Researcher: The target is a bacterial arsenate reductase family protein.

Target sequence: MIKVYGIKNCDSVRKAVKFLKAHGISYEFIDFRETSVTQGTIDTWLKESDINTLFNTRGTTYRTLKLKDQNLSDDEKRQWLAKENMLIKRPVISFEKNVIIGYNELQYQNLLI

Starting minibinder: QLPENFTPDQRAVVARVESFGEMTEEKALEVARLQRRLKAPLRFRMRIWRQIQRRLERQRRAQQQ

This is the structural model for those sequences.
Amino acid sequence: MIKVYGIKNCDSVRKAVKFLKAHGISYEFIDFRETSVTQGTIDTWLKESDINTLFNTRGTTYRTLKLKDQNLSDDEKRQWLAKENMLIKRPVISFEKNVIIGYNELQYQNLLI
Amino acid sequence: QLPENFTPDQRAVVARVESFGEMTEEKALEVARLQRRLKAPLRFRMRIWRQIQRRLERQRRAQQQ
């Protein structure tokens, strides 16, 4: 079962969902604003990725929380992702114990079809 | 899977990827289609994608220097 994490009003998430639908791929959508992603789930994703790929420093939430000035360690970034899911880079595609972070059509073509 | 234990189909995919002098998006899509025809397992497809990704990144950095 493929799971798509993010928010529905994000352009990258819409592109990912459009790709999945166009290729007849079944998925469950999990909206960060409706369902909290736990530290345990985030830690599982990090086994197949890395904190700097998963941690979104380019969004409004990062700026509003003024996290740049805090010089966060990787462990602090990891904990922040659980406290504020909107810091997670969108979308996250979870499948067969693997994860794809962000929208990348070439990567989707290689791994999801 | 270990390189020595690759099936003939898997070795053909590796050989195809290695035959490219320059990796491009079009060539990466060709590899994706080949792997679909051969019904390559996910673990192998991930290995091939990592190889493609590394090559694309190296080429991108070289073009910026």

Modeller: The structures and binding effects are all computed, not measured, so they may be mistaken.

Researcher: What do L42R and R45I do to the binder?

Modeller: This mutant underperforms the starting design in silico. In binder helix 3, L42 rests against target F95 and E96, while R45 hydrogen-bonds to the target backbone at N110 and L111. The mutant cannot be placed reliably, perhaps because arginine adds charge to a greasy contact and isoleucine's side chain cannot donate hydrogen bonds. The start remains the baseline.

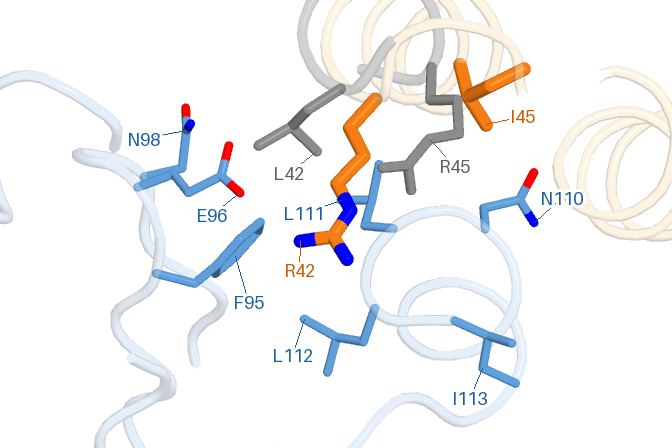
L42R and R45I on the earlier pose near target F95, E96, N110 and L111, with old side chains gray, new ones orange and target residues blue. Each close-up shows one of several predicted models, with close polar atoms joined by dashes; the text goes by what most predictions agree on, which may be fewer bonds.

Researcher: What about L29F with R50V?

Modeller: The pair underperforms in silico. Binder L29, in helix 2, lies against target L106 and Q109, and binder R50 just grazes target E48. No dependable pose emerges afterward. Phenylalanine may be too bulky there, though the two effects cannot be separated.

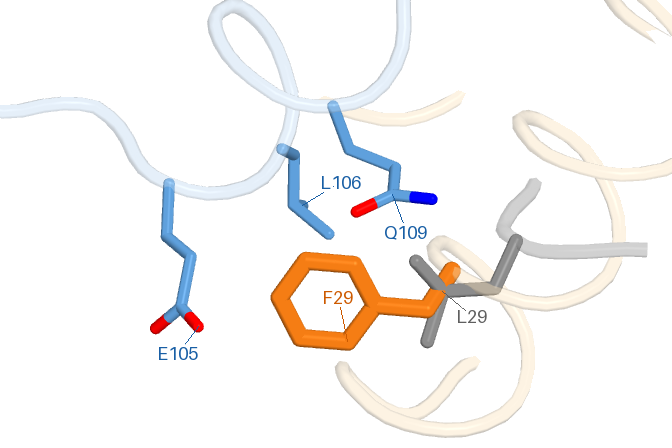
L29F beside target E105, L106 and Q109.

Researcher: And R36H, M46T and W49Q?

Modeller: In silico, these underperform, leaving the pose uncertain. Binder R36 originally hydrogen-bonds to the backbone of target Q109, binder M46 touches target N98 and L111, and binder W49 spans target L106, Q107, N110 and L111. Smaller, more polar residues probably cover those leucines poorly.

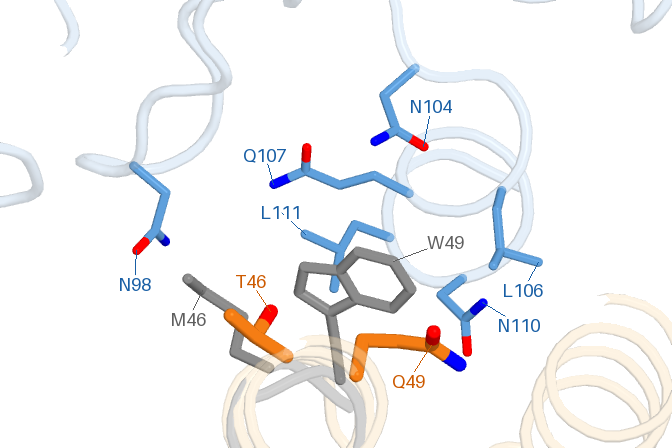
W49Q and M46T on the earlier pose, with target N98, L106, Q107, N110 and L111.

Researcher: How does L29F fare alongside R45Y?

Modeller: It underperforms the baseline in silico and has no trustworthy placement. Tyrosine probably cannot reproduce arginine's bonds to the backbone of target N110 and L111, while phenylalanine may again crowd target L106.

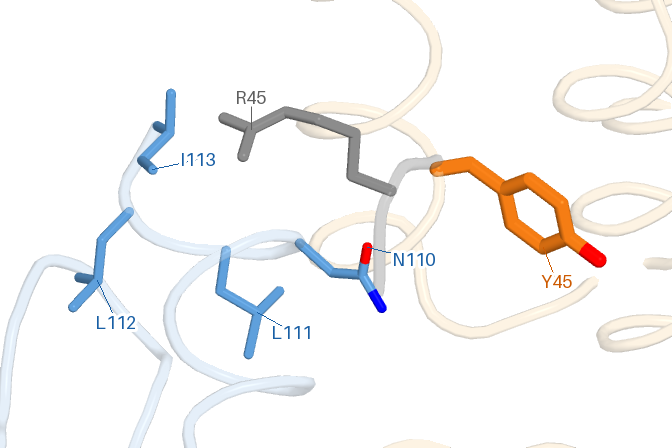
R45Y beside target N110, L111, L112 and I113.

Researcher: What happens with L42H and M46H?

Modeller: The double mutant underperforms in silico. The original side chains cover target F95, E96, N98 and L111, and the histidines yield no reliable pose. This surface seems to prefer flexible hydrophobic groups to polar rings.

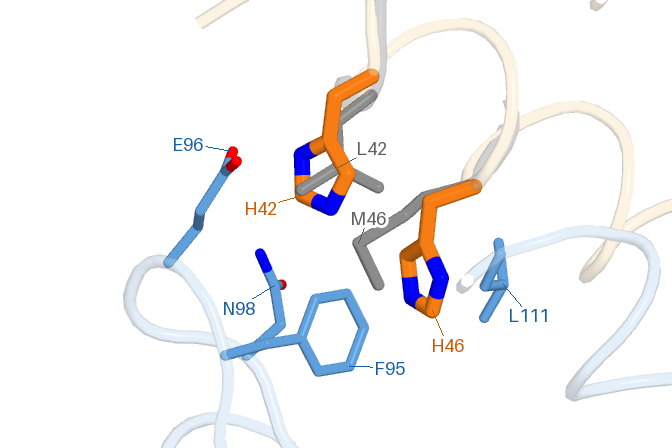
L42H and M46H on the earlier pose, with target F95, E96, N98 and L111.

Researcher: How about E25D, R37E and R47F?

Modeller: This mutant outperforms the start by a wide margin in silico and becomes the baseline. Binder D25 touches target L106 just as E25 does, and binder positions 37 and 47 have no lasting target contact before or after. The contacts do not explain the gain.

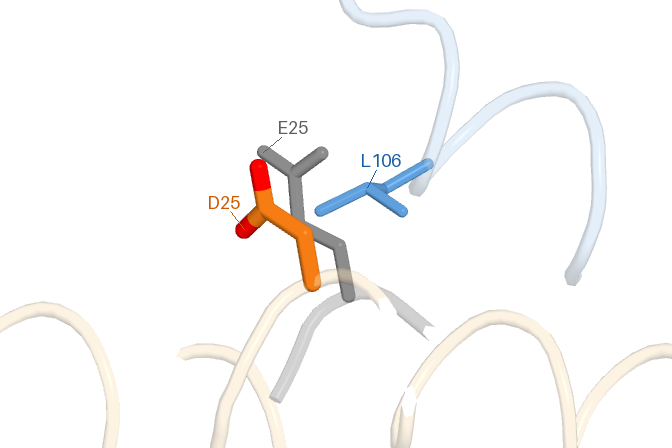
E25D beside target L106.

Researcher: What comes of L29V, Q59D and R60Y?

Modeller: Together they outperform the baseline in silico, and all three carry forward. Binder V29 keeps target L106 but gives up Q109. Binder Y60 leans on target R58, where R60 has no steady partner; an aromatic ring plausibly suits that cation better than another positive charge. Binder position 59 stays out of contact.

The pose also shifts. Binder Q35 and W49 gain hydrogen bonds to target N110, and binder L42 meets target L111. Meanwhile, binder D25 and A28 leave target L106, and binder A32 leaves target Q109.

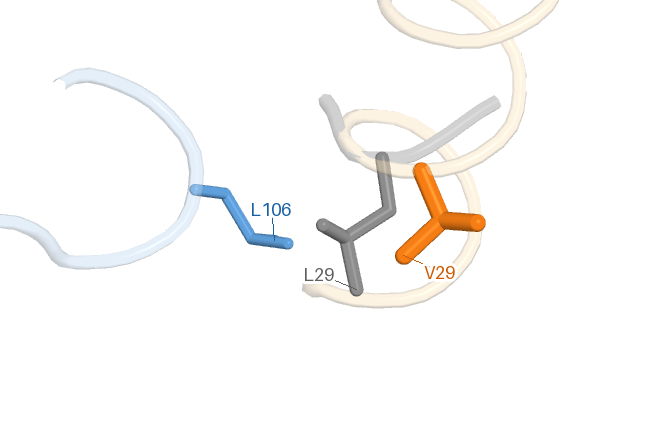
L29V beside target L106, with the old binder overlaid on the new pose.

Researcher: And the reversions V29L and Y60R?

Modeller: They underperform in silico. Binder L29 regains target Q109, and helix 2 recovers its earlier packing. However, binder R60 loses target R58, binder L42 leaves target L111, and binder W49 and R50 lose hydrogen bonds to target N110 and E48, respectively. Since D59 remains, the earlier gain likely comes from V29, Y60 or both.

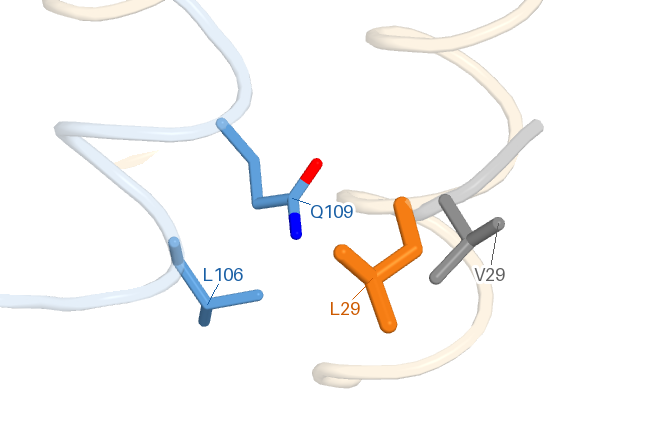
V29L near target L106 and Q109, with the old binder overlaid on the new pose.

Researcher: What do V31I, R55A and Q63A give?

Modeller: A mutant that underperforms heavily in silico. None of the original residues contacts the target steadily, and afterward only I31 brushes target N110. Yet the pose moves: binder D25 and A28 return to target L106, while binder L42, W49 and R50 lose the same contacts as in the reversion. The larger isoleucine might nudge the binder over, but it is not isolated here.

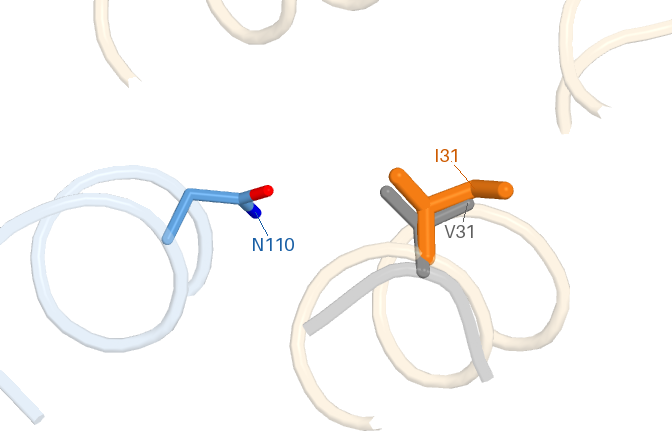
V31I near target N110, with the old binder overlaid on the new pose.

Researcher: How do Q35M and E37A fare?

Modeller: They outperform in silico, and both join the baseline. Binder Q35's hydrogen bond to target N110 gives way to a glancing methionine contact, while binder A32 settles against target L106. Binder position 37 still has no steady partner. The added packing, or the helix-forming tendency of the new residues, may outweigh the lost bond.

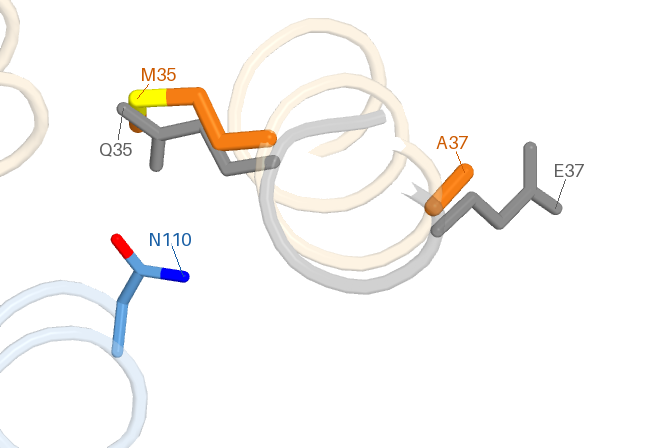
Q35M and E37A, with target N110.

Researcher: What about L42H, R54Y and R61T?

Modeller: In silico, the combination underperforms by a large margin. In the baseline, binder L42 touches target L111, binder R54 forms a salt bridge with target D50, and binder R61 hydrogen-bonds to the backbone of target N52. The mutant's placement is uncertain. Histidine's polarity, tyrosine's lack of charge and threonine's short reach could each contribute.

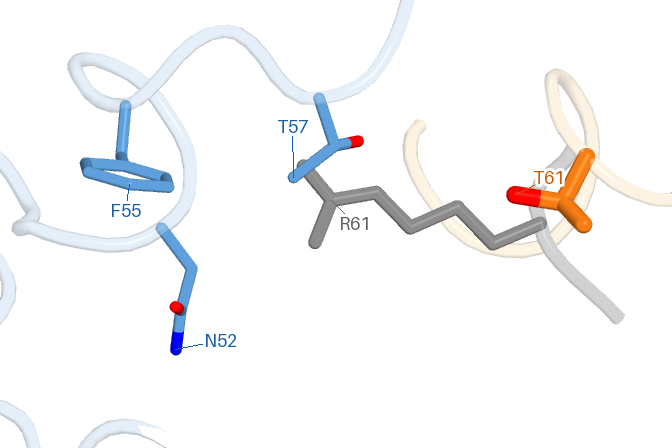
R61T on the earlier pose, with target N52, F55 and T57.

Researcher: And R50P, E57N and R61K?

Modeller: These greatly underperform in silico, with no reliable pose. Binder R50 holds target E48 through packing, a salt bridge and a backbone hydrogen bond, and binder E57 pairs with target R58 and K89. Both binder charges disappear, and proline probably disrupts helix 3. Lysine keeps the charge at 61 but may miss the bond to target N52.

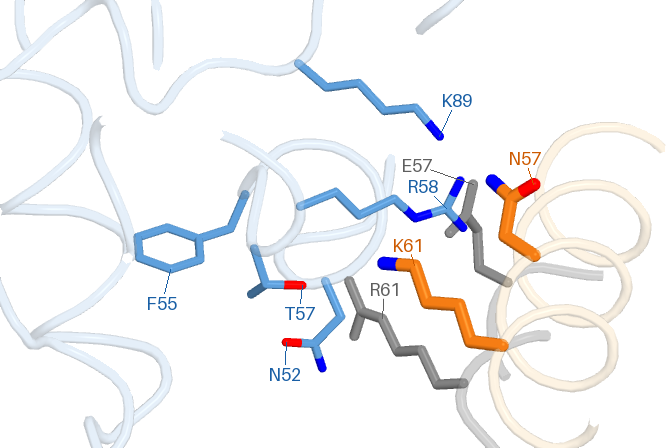
R61K and E57N on the earlier pose, with target N52, R58 and K89.

Researcher: What happens with V29L and R50E?

Modeller: The mutant underperforms sharply in silico. Binder E50 has no steady contact, plausibly because target E48, the arginine's partner, repels it. Binder L29 again reaches target Q109 as the pose shifts, parting binder L42 from target L111 and breaking binder W49's bond to target N110. Both V29L mutants share these changes, suggesting that leucine encourages the earlier arrangement.

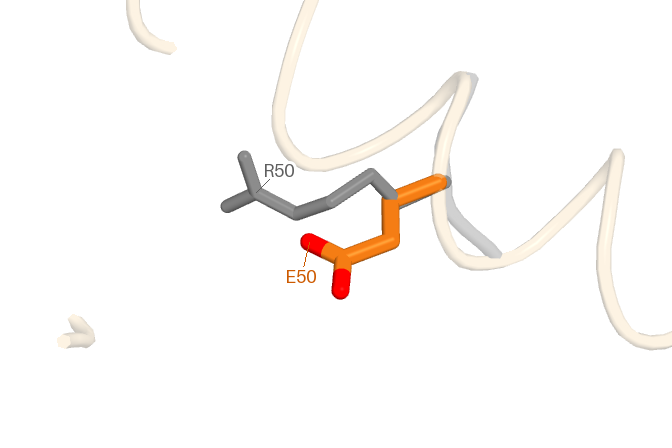
R50E, with the old binder overlaid on the new pose and no target residue near enough to draw.

Researcher: How about V29F, W49D and Y60D?

Modeller: This set underperforms severely in silico and cannot be positioned with confidence. Aspartate replaces both the tryptophan covering target L106 and L111 and the tyrosine against target R58. A small, charged group likely suits those leucines poorly, although extra bulk at binder position 29 or the loss of binder Y60 may matter too.

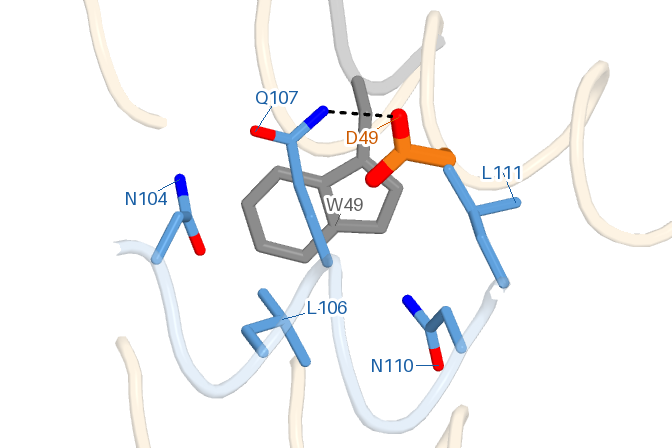
W49D among target N104, L106, Q107, N110 and L111.

Researcher: What do K27N and R55A do?

Modeller: The mutant roughly matches the baseline in silico and is not kept. Neither position contacts the target consistently, before or after. R55A thus seems tolerated, which points toward V31I or Q63A in the earlier triple mutant.

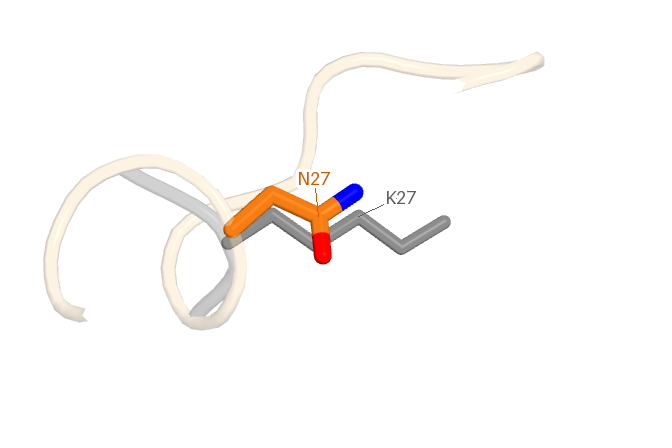
K27N, with no target residue near enough to draw.

Researcher: And A28K, R36P and Q53M?

Modeller: They underperform by a wide margin in silico. Binder Q53 touches target T53 and hydrogen-bonds to the backbone of target I101, whereas M53 lies against target Q107 instead. Binder K28 presses on target L106, which A28 only skims, and binder M35 gains packing on target N110, but binder V29 loses its contact. Binder position 36 has no steady partner either way, yet proline could distort helix 2. That and the lost hydrogen bond are both plausible causes.

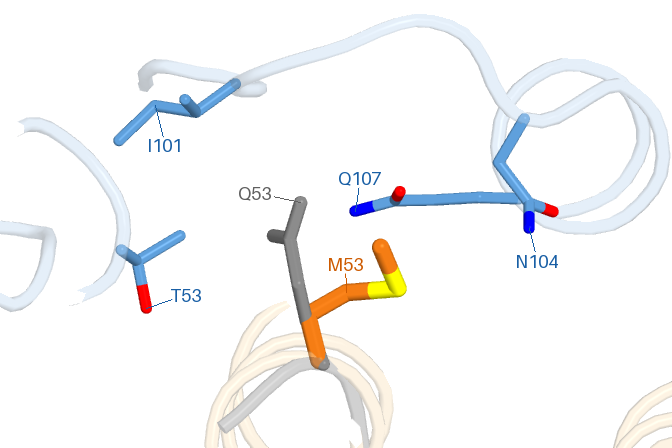
Q53M near target T53, I101, N104 and Q107.

Researcher: Which design is best overall?

Modeller: The one carrying E25D, L29V, Q35M, R37A, R47F, Q59D and R60Y. It far outperforms the start in silico, and its interface is confidently predicted.

Final sequence: QLPENFTPDQRAVVARVESFGEMTDEKAVEVARLMRALKAPLRFRMFIWRQIQRRLERDYRAQQQ

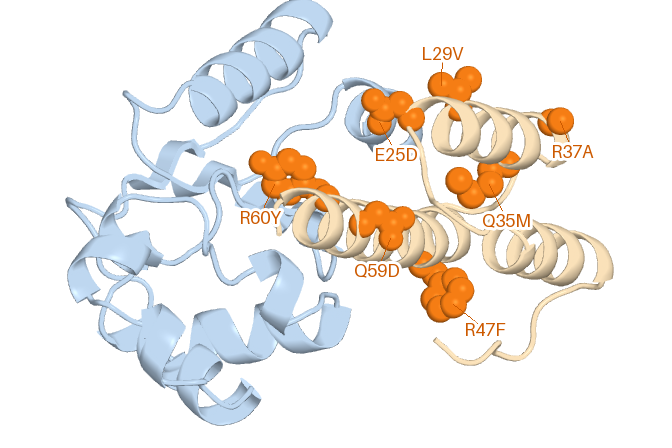
The final complex, with the target pale blue, the binder pale orange and side chains that differ from the start as orange spheres.

Researcher: What does this target want from a binder?

Modeller: The predictions favor hydrophobic cover for target L106 and L111. Binder W49 spans both and hydrogen-bonds to target N110. Around it sit binder L42 and M46, with compact V29 and A32 from helix 2.

Along helix 3, they favor complementary charges: binder R50 for target E48, binder R54 for target D50, and binder E57 for target R58 and K89. Binder Y60 adds an aromatic ring against target R58, while the long polar side chains of binder R45, Q53 and R61 reach the target backbone.

They disfavor polar replacements at binder positions 42, 46 and 49, larger residues at 29, an acid at 50, prolines within the helices, and loss of the hydrogen bonds to the target backbone from helix 3. Because every mutant combines mutations, each of these preferences remains an inference.